Editing a minibinder against ComEA

The target is competence protein ComEA from Pelagibaculum spongiae, possibly a single domain of it.

Target sequence: MATAESSTKSTLAQTAVQAESVIDINQASAEQIADALKGVGLSKAQAIVAYREVHGPFVKAEELIKVKGIGQSTVAKNIQRIQINLQ

Starting binder sequence: SKESIVEYVEFLLELGREASPREYRIVRREAFSIARAYRRGELSDKEAEEELSKIFLRLLRAQ

Predicted starting complex, target first:
């Protein structure tokens, strides 16, 4: 009985570690984006959410470069933290 | 253009934030509703700009 729970716990712990570092760029608020992404303050985070409301959800992380104030270096340093939710 | 609408929305969000947390939430709700209608093709560029301008005028008069 206890053995099965241990295996499940280990799997969930690995998933939780990855998910803990990641935000869904299409669901996150400007405040959440600013808190999670390095080099992205509240003004840049507001630009991200304004962009997605006008253009629709991001399909891939490199599209963030189209947002004013977000360059390739900013996307690259944050790539591990950016999730694109397709569901 | 989509770029000009994005910039107008950003501008209004910044003004709302400078006014108060309450104004920011109201402006965000209204501006995003306009942005989504624009994206769906329900508003022309001019119509979207006109709707966003109503928010701007209110902010100038209120605080």
């Amino acid at each position: 009985m206890a053995t099965a729970e241990s295996s499940t716990k280990s799997t969930l712990a690995q998933t939780a570690v990855q998910a803990e570092s990641v935000i869904d760029i299409n669901q996150a608020s400007a405040e959440q984006i600013a808190d999670a992404l390095k080099g992205v303050g509240l003004s840049k985070a507001q630009a991200i959410v304004a962009y997605r409301e006008v253009h629709g959800p991001f399909v891939k992380a490199e599209e963030l470069i189209k947002v004013k104030g977000i360059g390739q270096s900013t996307v690259a340093k944050n790539i591990q933290r950016i999730q694109i939710n397709l569901q | 253009s989509k770029e000009s609408i994005v910039e107008y929305v950003e501008f209004l969000l910044e003004l709302g934030r400078e006014a108060s947390p309450r104004e920011y939430r109201i402006v965000r709700r209204e501006a995003f509703s306009i942005a989504r209608a624009y994206r769906r093709g329900e508003l022309s560029d001019k119509e979207a700009e006109e709707e966003l301008s109503k928010i701007f005028l209110r902010l100038l008069r209120a605080q």

The structures and binding effects described here may be plausible, but all are computed rather than measured.

1. Problem: The starting binder is the first template, the design on which edits are made. What happens when it takes I to K at position 5, F to V at position 32 and A to V at position 35? Solution: It is predicted to bind far worse. Originally, I5 in the first helix only grazes target V54, while in the second helix F32 rests on target V49 and E53, and A35 on E53 and V54. The variant has no reliable placement on the target, and no single edit can be blamed.

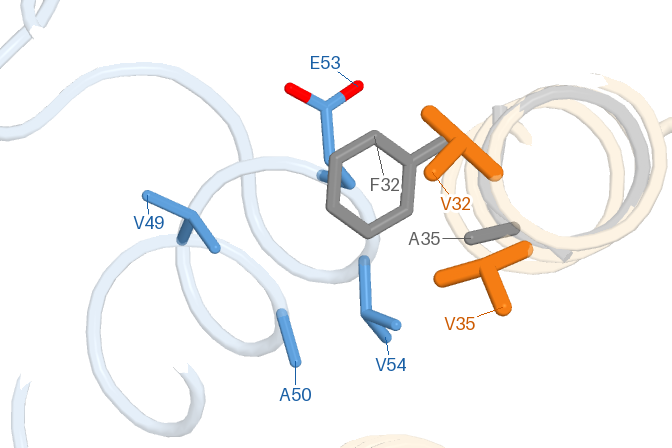
F to V at position 32 and A to V at position 35, overlaid on the earlier pose near target V49, A50, E53 and V54, with old side chains gray, new ones orange and target residues blue. Dashes in these pictures mark polar contacts in a single prediction; only those that persist from model to model count as bonds in the text.

2. Problem: What does K to L at position 2 do? Solution: The modelled interaction gets much weaker. Lysine at the start of the first helix lies against target V54 and H55. Leucine might seem a natural partner for a valine, yet no convincing complex forms, and the contacts do not explain why.

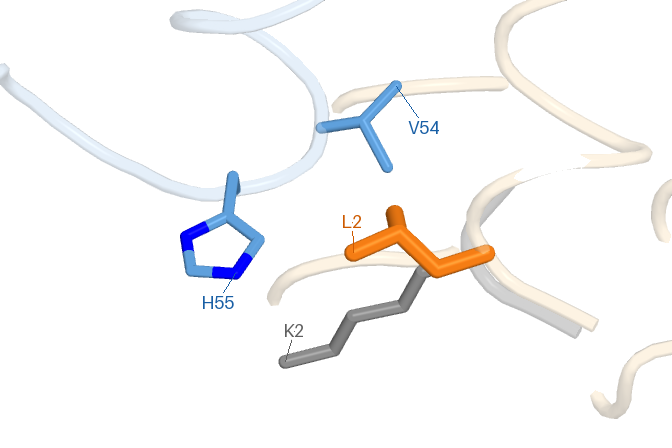
K to L at position 2, beside target V54 and H55.

3. Problem: How does R to N at position 39 fare? Solution: This edit is expected to reduce affinity sharply. From the second helix, arginine hydrogen-bonds to the backbone of target E53 and lies along V54, H55 and G56, where a target helix ends. Asparagine can also donate hydrogen bonds but is probably too short to reach, and the binder's placement becomes uncertain.

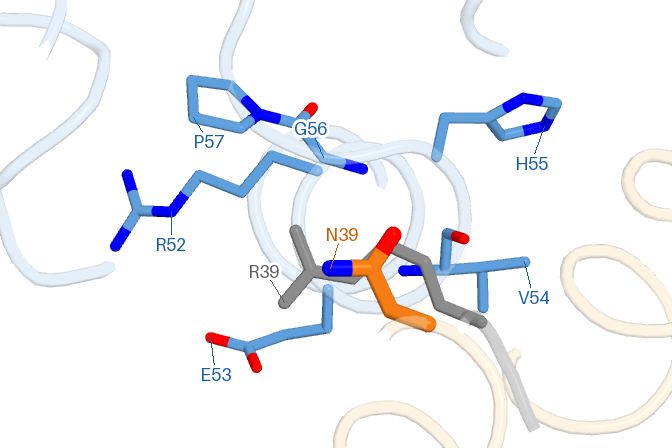
R to N at position 39, with target residues R52 through P57.

4. Problem: What follows from F to P at position 32? Solution: The variant is predicted to bind much worse and finds no dependable pose. Proline cannot match the ring's reach over target V49 and E53. It also lacks a backbone amide hydrogen, so it may distort the binder's second helix.

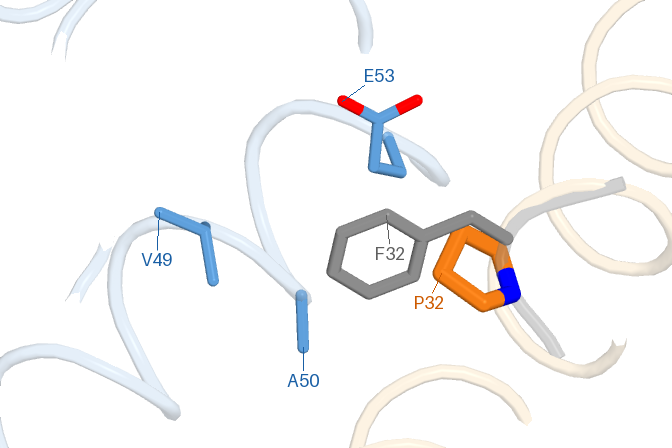
F to P at position 32, overlaid on the earlier pose near target V49, A50 and E53.

5. Problem: What is the effect of E to V at position 10? Solution: The modelled interaction gets much stronger. Both side chains sit against target A47 from the first helix, so the partner stays the same while the chemistry changes. A compact, uncharged residue probably suits alanine's methyl group better than a carboxylate, which is costly to shield from water. This variant becomes the template.

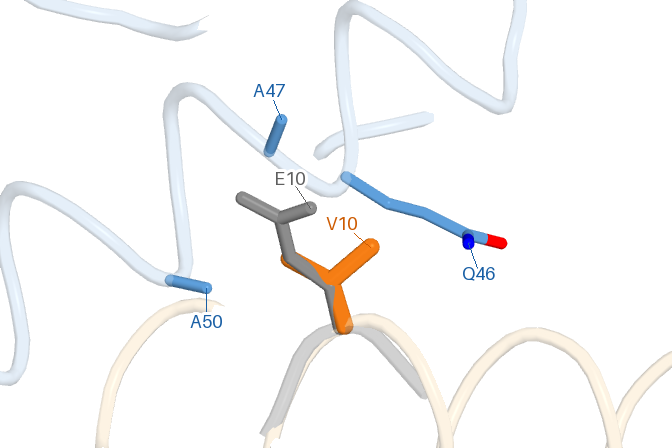
E to V at position 10, facing target Q46, A47 and A50.

6. Problem: How does the new template respond to R to T at position 39? Solution: It is predicted to bind far worse, with no trustworthy pose. Arginine here bonds to the backbone of target E53 and touches V54 and G56. Threonine, short like asparagine, presumably cannot span that distance.

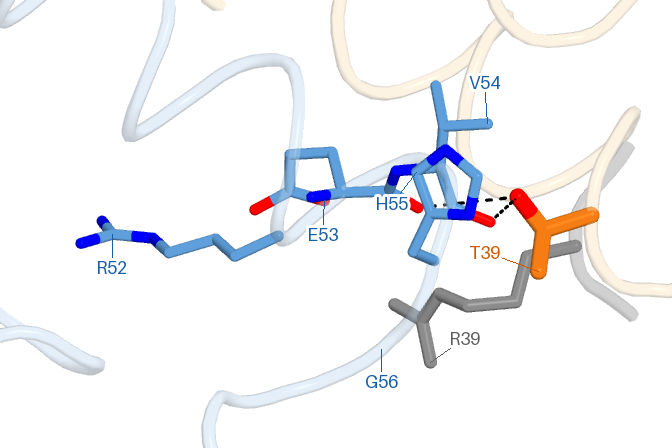
R to T at position 39, with target residues R52 through G56.

7. Problem: What comes of R to Y at position 17? Solution: Predicted affinity stays about the same. Tyrosine keeps this first-helix position against target L42 but gives up arginine's hydrogen bonds to S43 and Q46. Elsewhere, binder A35 gains contact with target V54, binder Y24 stops packing against target Q46, and binder R28 loses a salt bridge to target E31. These shifts may offset one another, and the template is unchanged.

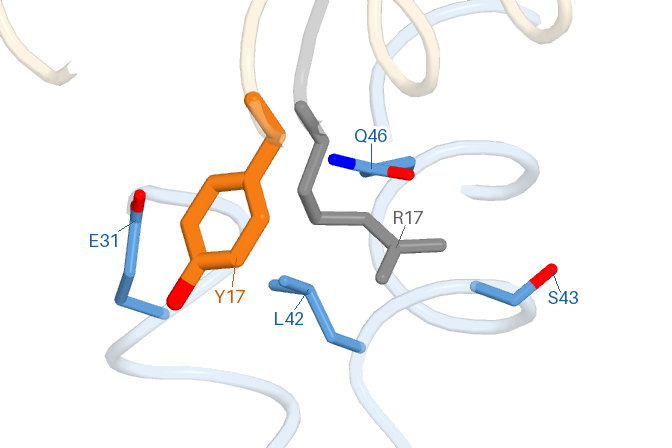
R to Y at position 17, near target E31, L42, S43 and Q46.

8. Problem: What about R to W at position 39? Solution: The edit is expected to reduce affinity greatly, and the binder has no settled placement. Tryptophan is large, but its rigid, neutral ring seems unable to replace a flexible, positive side chain that reaches the backbone of target E53. Size alone appears insufficient.

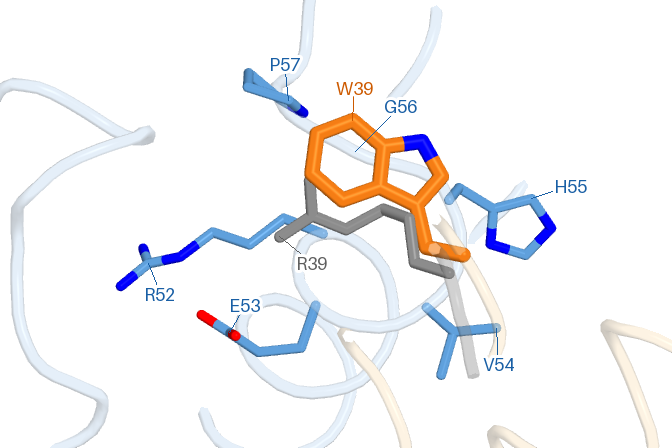
R to W at position 39, with target residues R52 through P57.

9. Problem: What results from combining E to R at position 7, Y to Q at position 24 and A to I at position 35? Solution: The modelled interaction becomes far weaker, with no clear docking arrangement. In the template, binder E7 forms a salt bridge with target K68, Y24 hydrogen-bonds to target Q46, and A35 sits against target E53. Charge reversal, loss of the ring and crowding are all possible causes, which this step cannot separate.

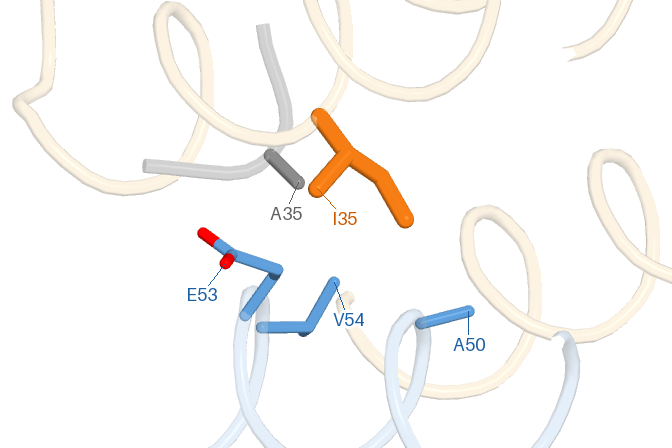
A to I at position 35, near target A50, E53 and V54.

10. Problem: How does F to K at position 32 turn out? Solution: The variant is predicted to bind much worse. Phenylalanine covers target V49, A50 and E53, whereas lysine keeps only the contact with E53. Leaving the nonpolar patch uncovered probably costs more than a positive charge near the glutamate can repay.

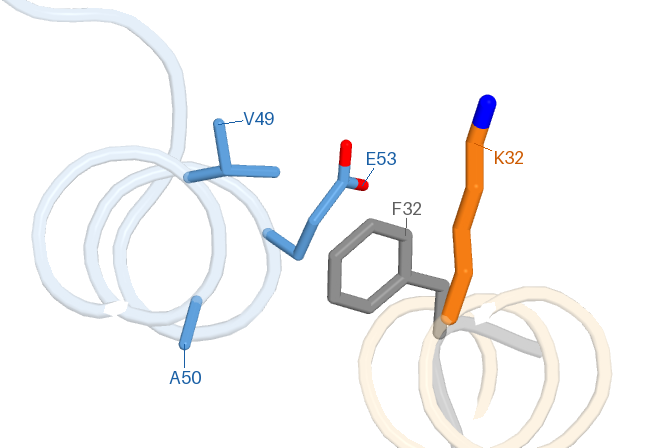
F to K at position 32, beside target V49, A50 and E53.

11. Problem: What does R to E at position 36 bring? Solution: It is expected to reduce affinity severely. A salt bridge from the second helix to target E53 gives way to two negative charges close together. Repulsion is the likely cause, and a new contact between binder I5 and target V54 does not make up the loss.

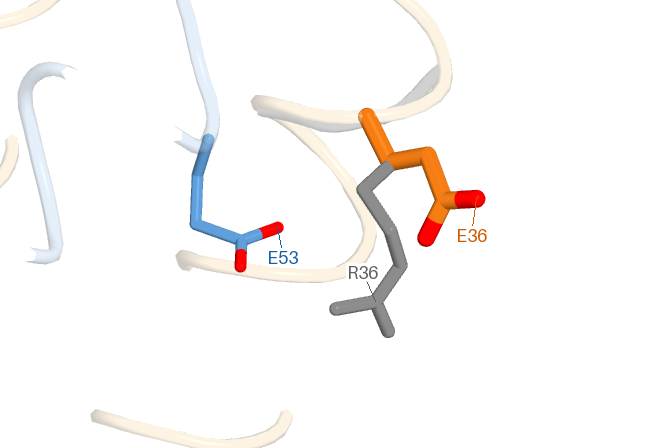
R to E at position 36, next to target E53.

12. Problem: What happens with E to Y at position 14, R to K at position 17 and F to N at position 32 together? Solution: The design is predicted to bind far worse and cannot be placed reliably. In the template, E14 skims target S43 and Q46, R17 hydrogen-bonds to both, and F32 covers target V49, A50 and E53. Losing the phenylalanine would fit steps 4 and 10, although the other edits may contribute.

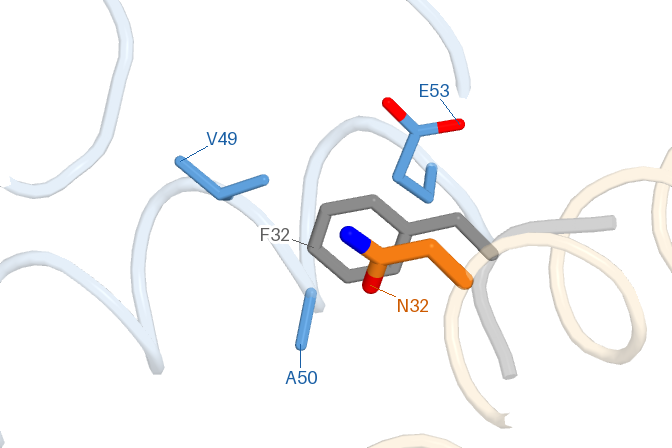
F to N at position 32, near target V49, A50 and E53.

13. Problem: Where does E to L at position 14 lead? Solution: The modelled interaction gets weaker. Either side chain only brushes target S43 and Q46 from the first helix, so the contacts offer no clear explanation. A nonpolar group may simply be a poor neighbour for these polar residues.

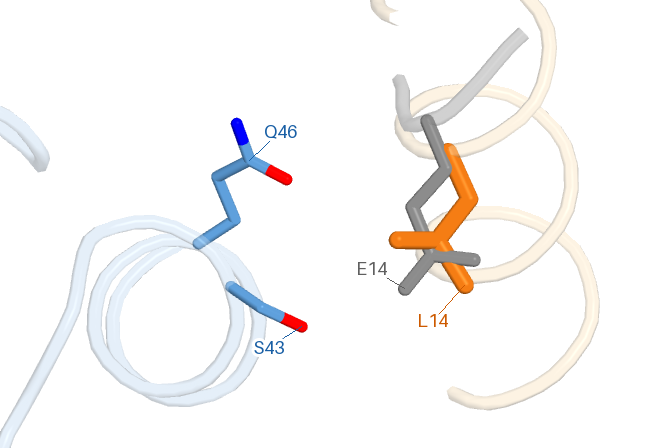
E to L at position 14, near target S43 and Q46.

14. Problem: What is the joint effect of K to P at position 2, E to Q at position 14 and R to Y at position 17? Solution: The combination is expected to enhance affinity. Binder Q14 gains a hydrogen bond to target S43, while Y17 stays against target L42 without arginine's bonds to S43 and Q46. Binder P2 keeps contact with target H55 but not V54, and binder Y24 no longer packs against target Q46. Proline is often tolerated at the start of a helix, and glutamine may take over part of arginine's bonding. The tyrosine edit was neutral alone, and neither of the others is isolated, so credit goes to the set. All three enter the template.

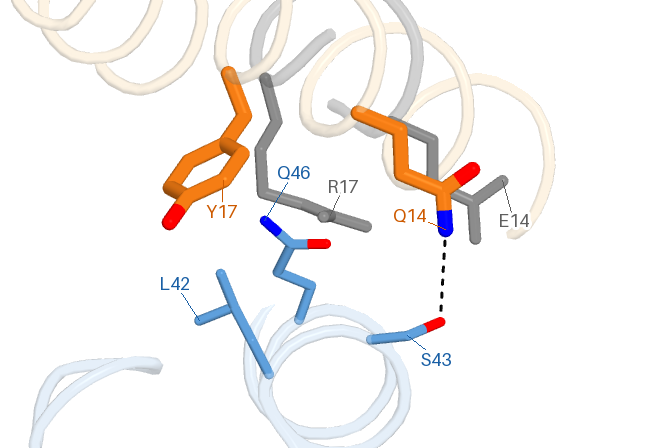
R to Y at position 17 and E to Q at position 14, with target L42, S43 and Q46.

15. Problem: How does the design fare with E to R at position 50? Solution: The modelled interaction is essentially unchanged. This position in the binder's third helix makes no consistent target contact with either residue, which probably explains why reversing its charge matters so little. The template keeps glutamate.

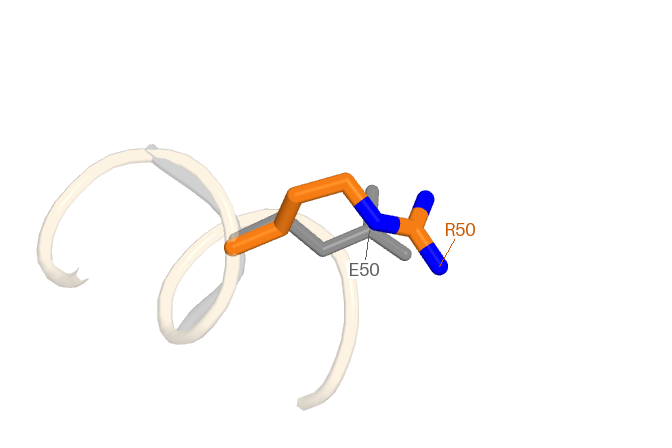
E to R at position 50, with no target residue close enough to draw.

16. Problem: What does L to M at position 13 do? Solution: The variant is predicted to bind better. Both residues lean on target Q46 from the first helix, so no new contact accounts for the gain. Unbranched, flexible methionine may fit more closely along the glutamine. The edit joins the template.

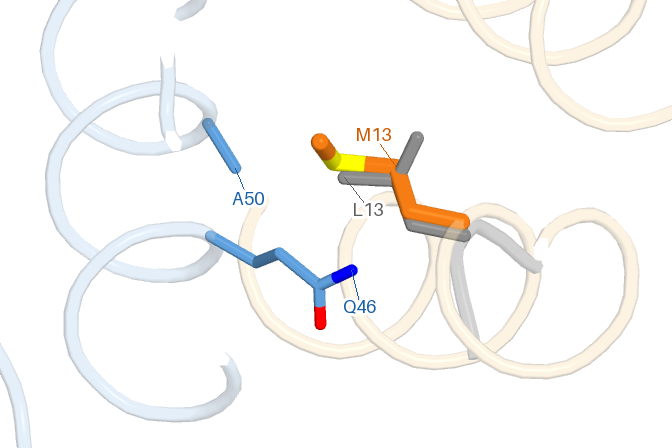
L to M at position 13, beside target Q46 and A50.

17. Problem: What follows from V to T at position 10? Solution: Expected affinity holds about level. Threonine keeps the contact with target A47 and also touches Q46. It shares valine's branched shape, suggesting that compactness and lack of charge matter more here than being strictly nonpolar. Valine stays in the template.

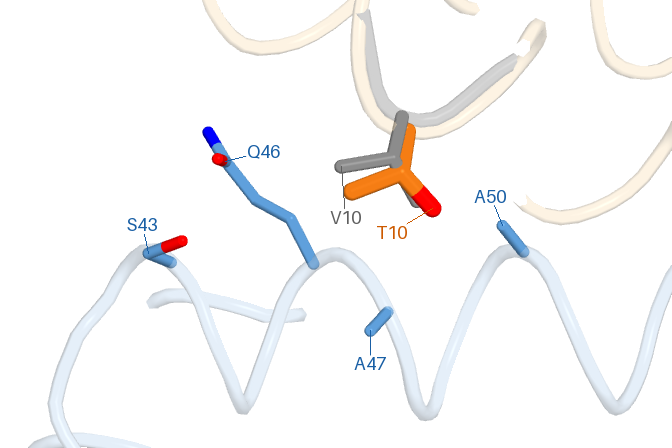
V to T at position 10, near target S43, Q46, A47 and A50.

18. Problem: How does the template take F to L at position 32? Solution: It is predicted to bind worse. Leucine still meets target V49 and E53, and binder R36 gains packing against E53. However, binder A35 loses contact with target V54, and binder R39 loses a hydrogen bond to the backbone of target R52. The broader phenylalanine ring may seat the second helix better, and it is retained.

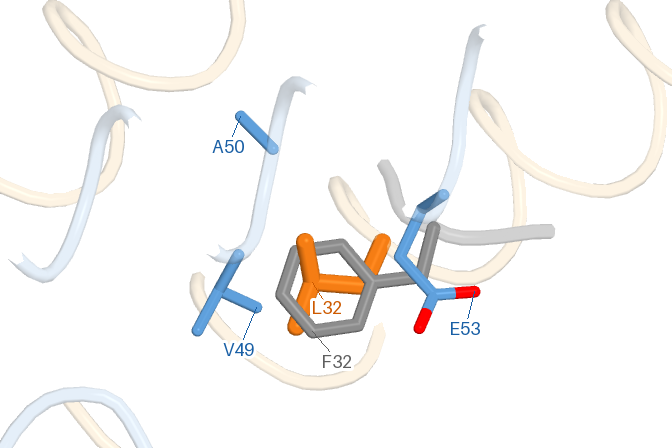
F to L at position 32, beside target V49, A50 and E53.

The best design overall is the template from step 16, which is predicted to bind far better than the start. It carries K to P at position 2, E to V at position 10, L to M at position 13, E to Q at position 14 and R to Y at position 17.

Final binder sequence: SPESIVEYVVFLMQLGYEASPREYRIVRREAFSIARAYRRGELSDKEAEEELSKIFLRLLRAQ

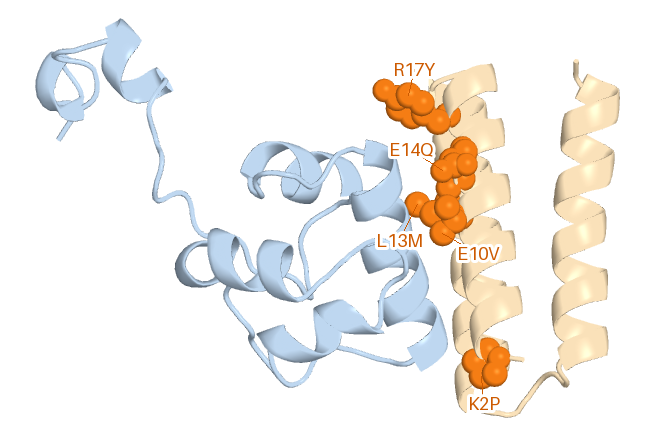
The final complex, with the target pale blue, the binder pale orange and side chains that differ from the start as orange spheres.

The predictions favor a binder that lays two helices along the target stretch from L42 to G56. On the binder's second helix, they favor an aromatic ring at position 32 over target V49 and E53, a positive residue at 36 to pair with E53, and arginine at 39 to reach the backbone of target R52 and E53. Binder Y24, A35 and Y38 extend this face, although none is tested alone.

On the first helix, they favor a compact, uncharged residue at position 10 against target A47, and methionine at 13 against target Q46. Proline at 2, glutamine at 14 and tyrosine at 17 are supported as a group, meeting target H55, S43 and L42 respectively. Binder V6 and V9 cover target A50, and binder E7 pairs with target K68, though their separate contributions are unknown.

The predictions argue against giving up the ring at binder position 32, a negative charge at 36, short or bulky neutral residues at 39, glutamate at 10, and leucine at 2 or 14.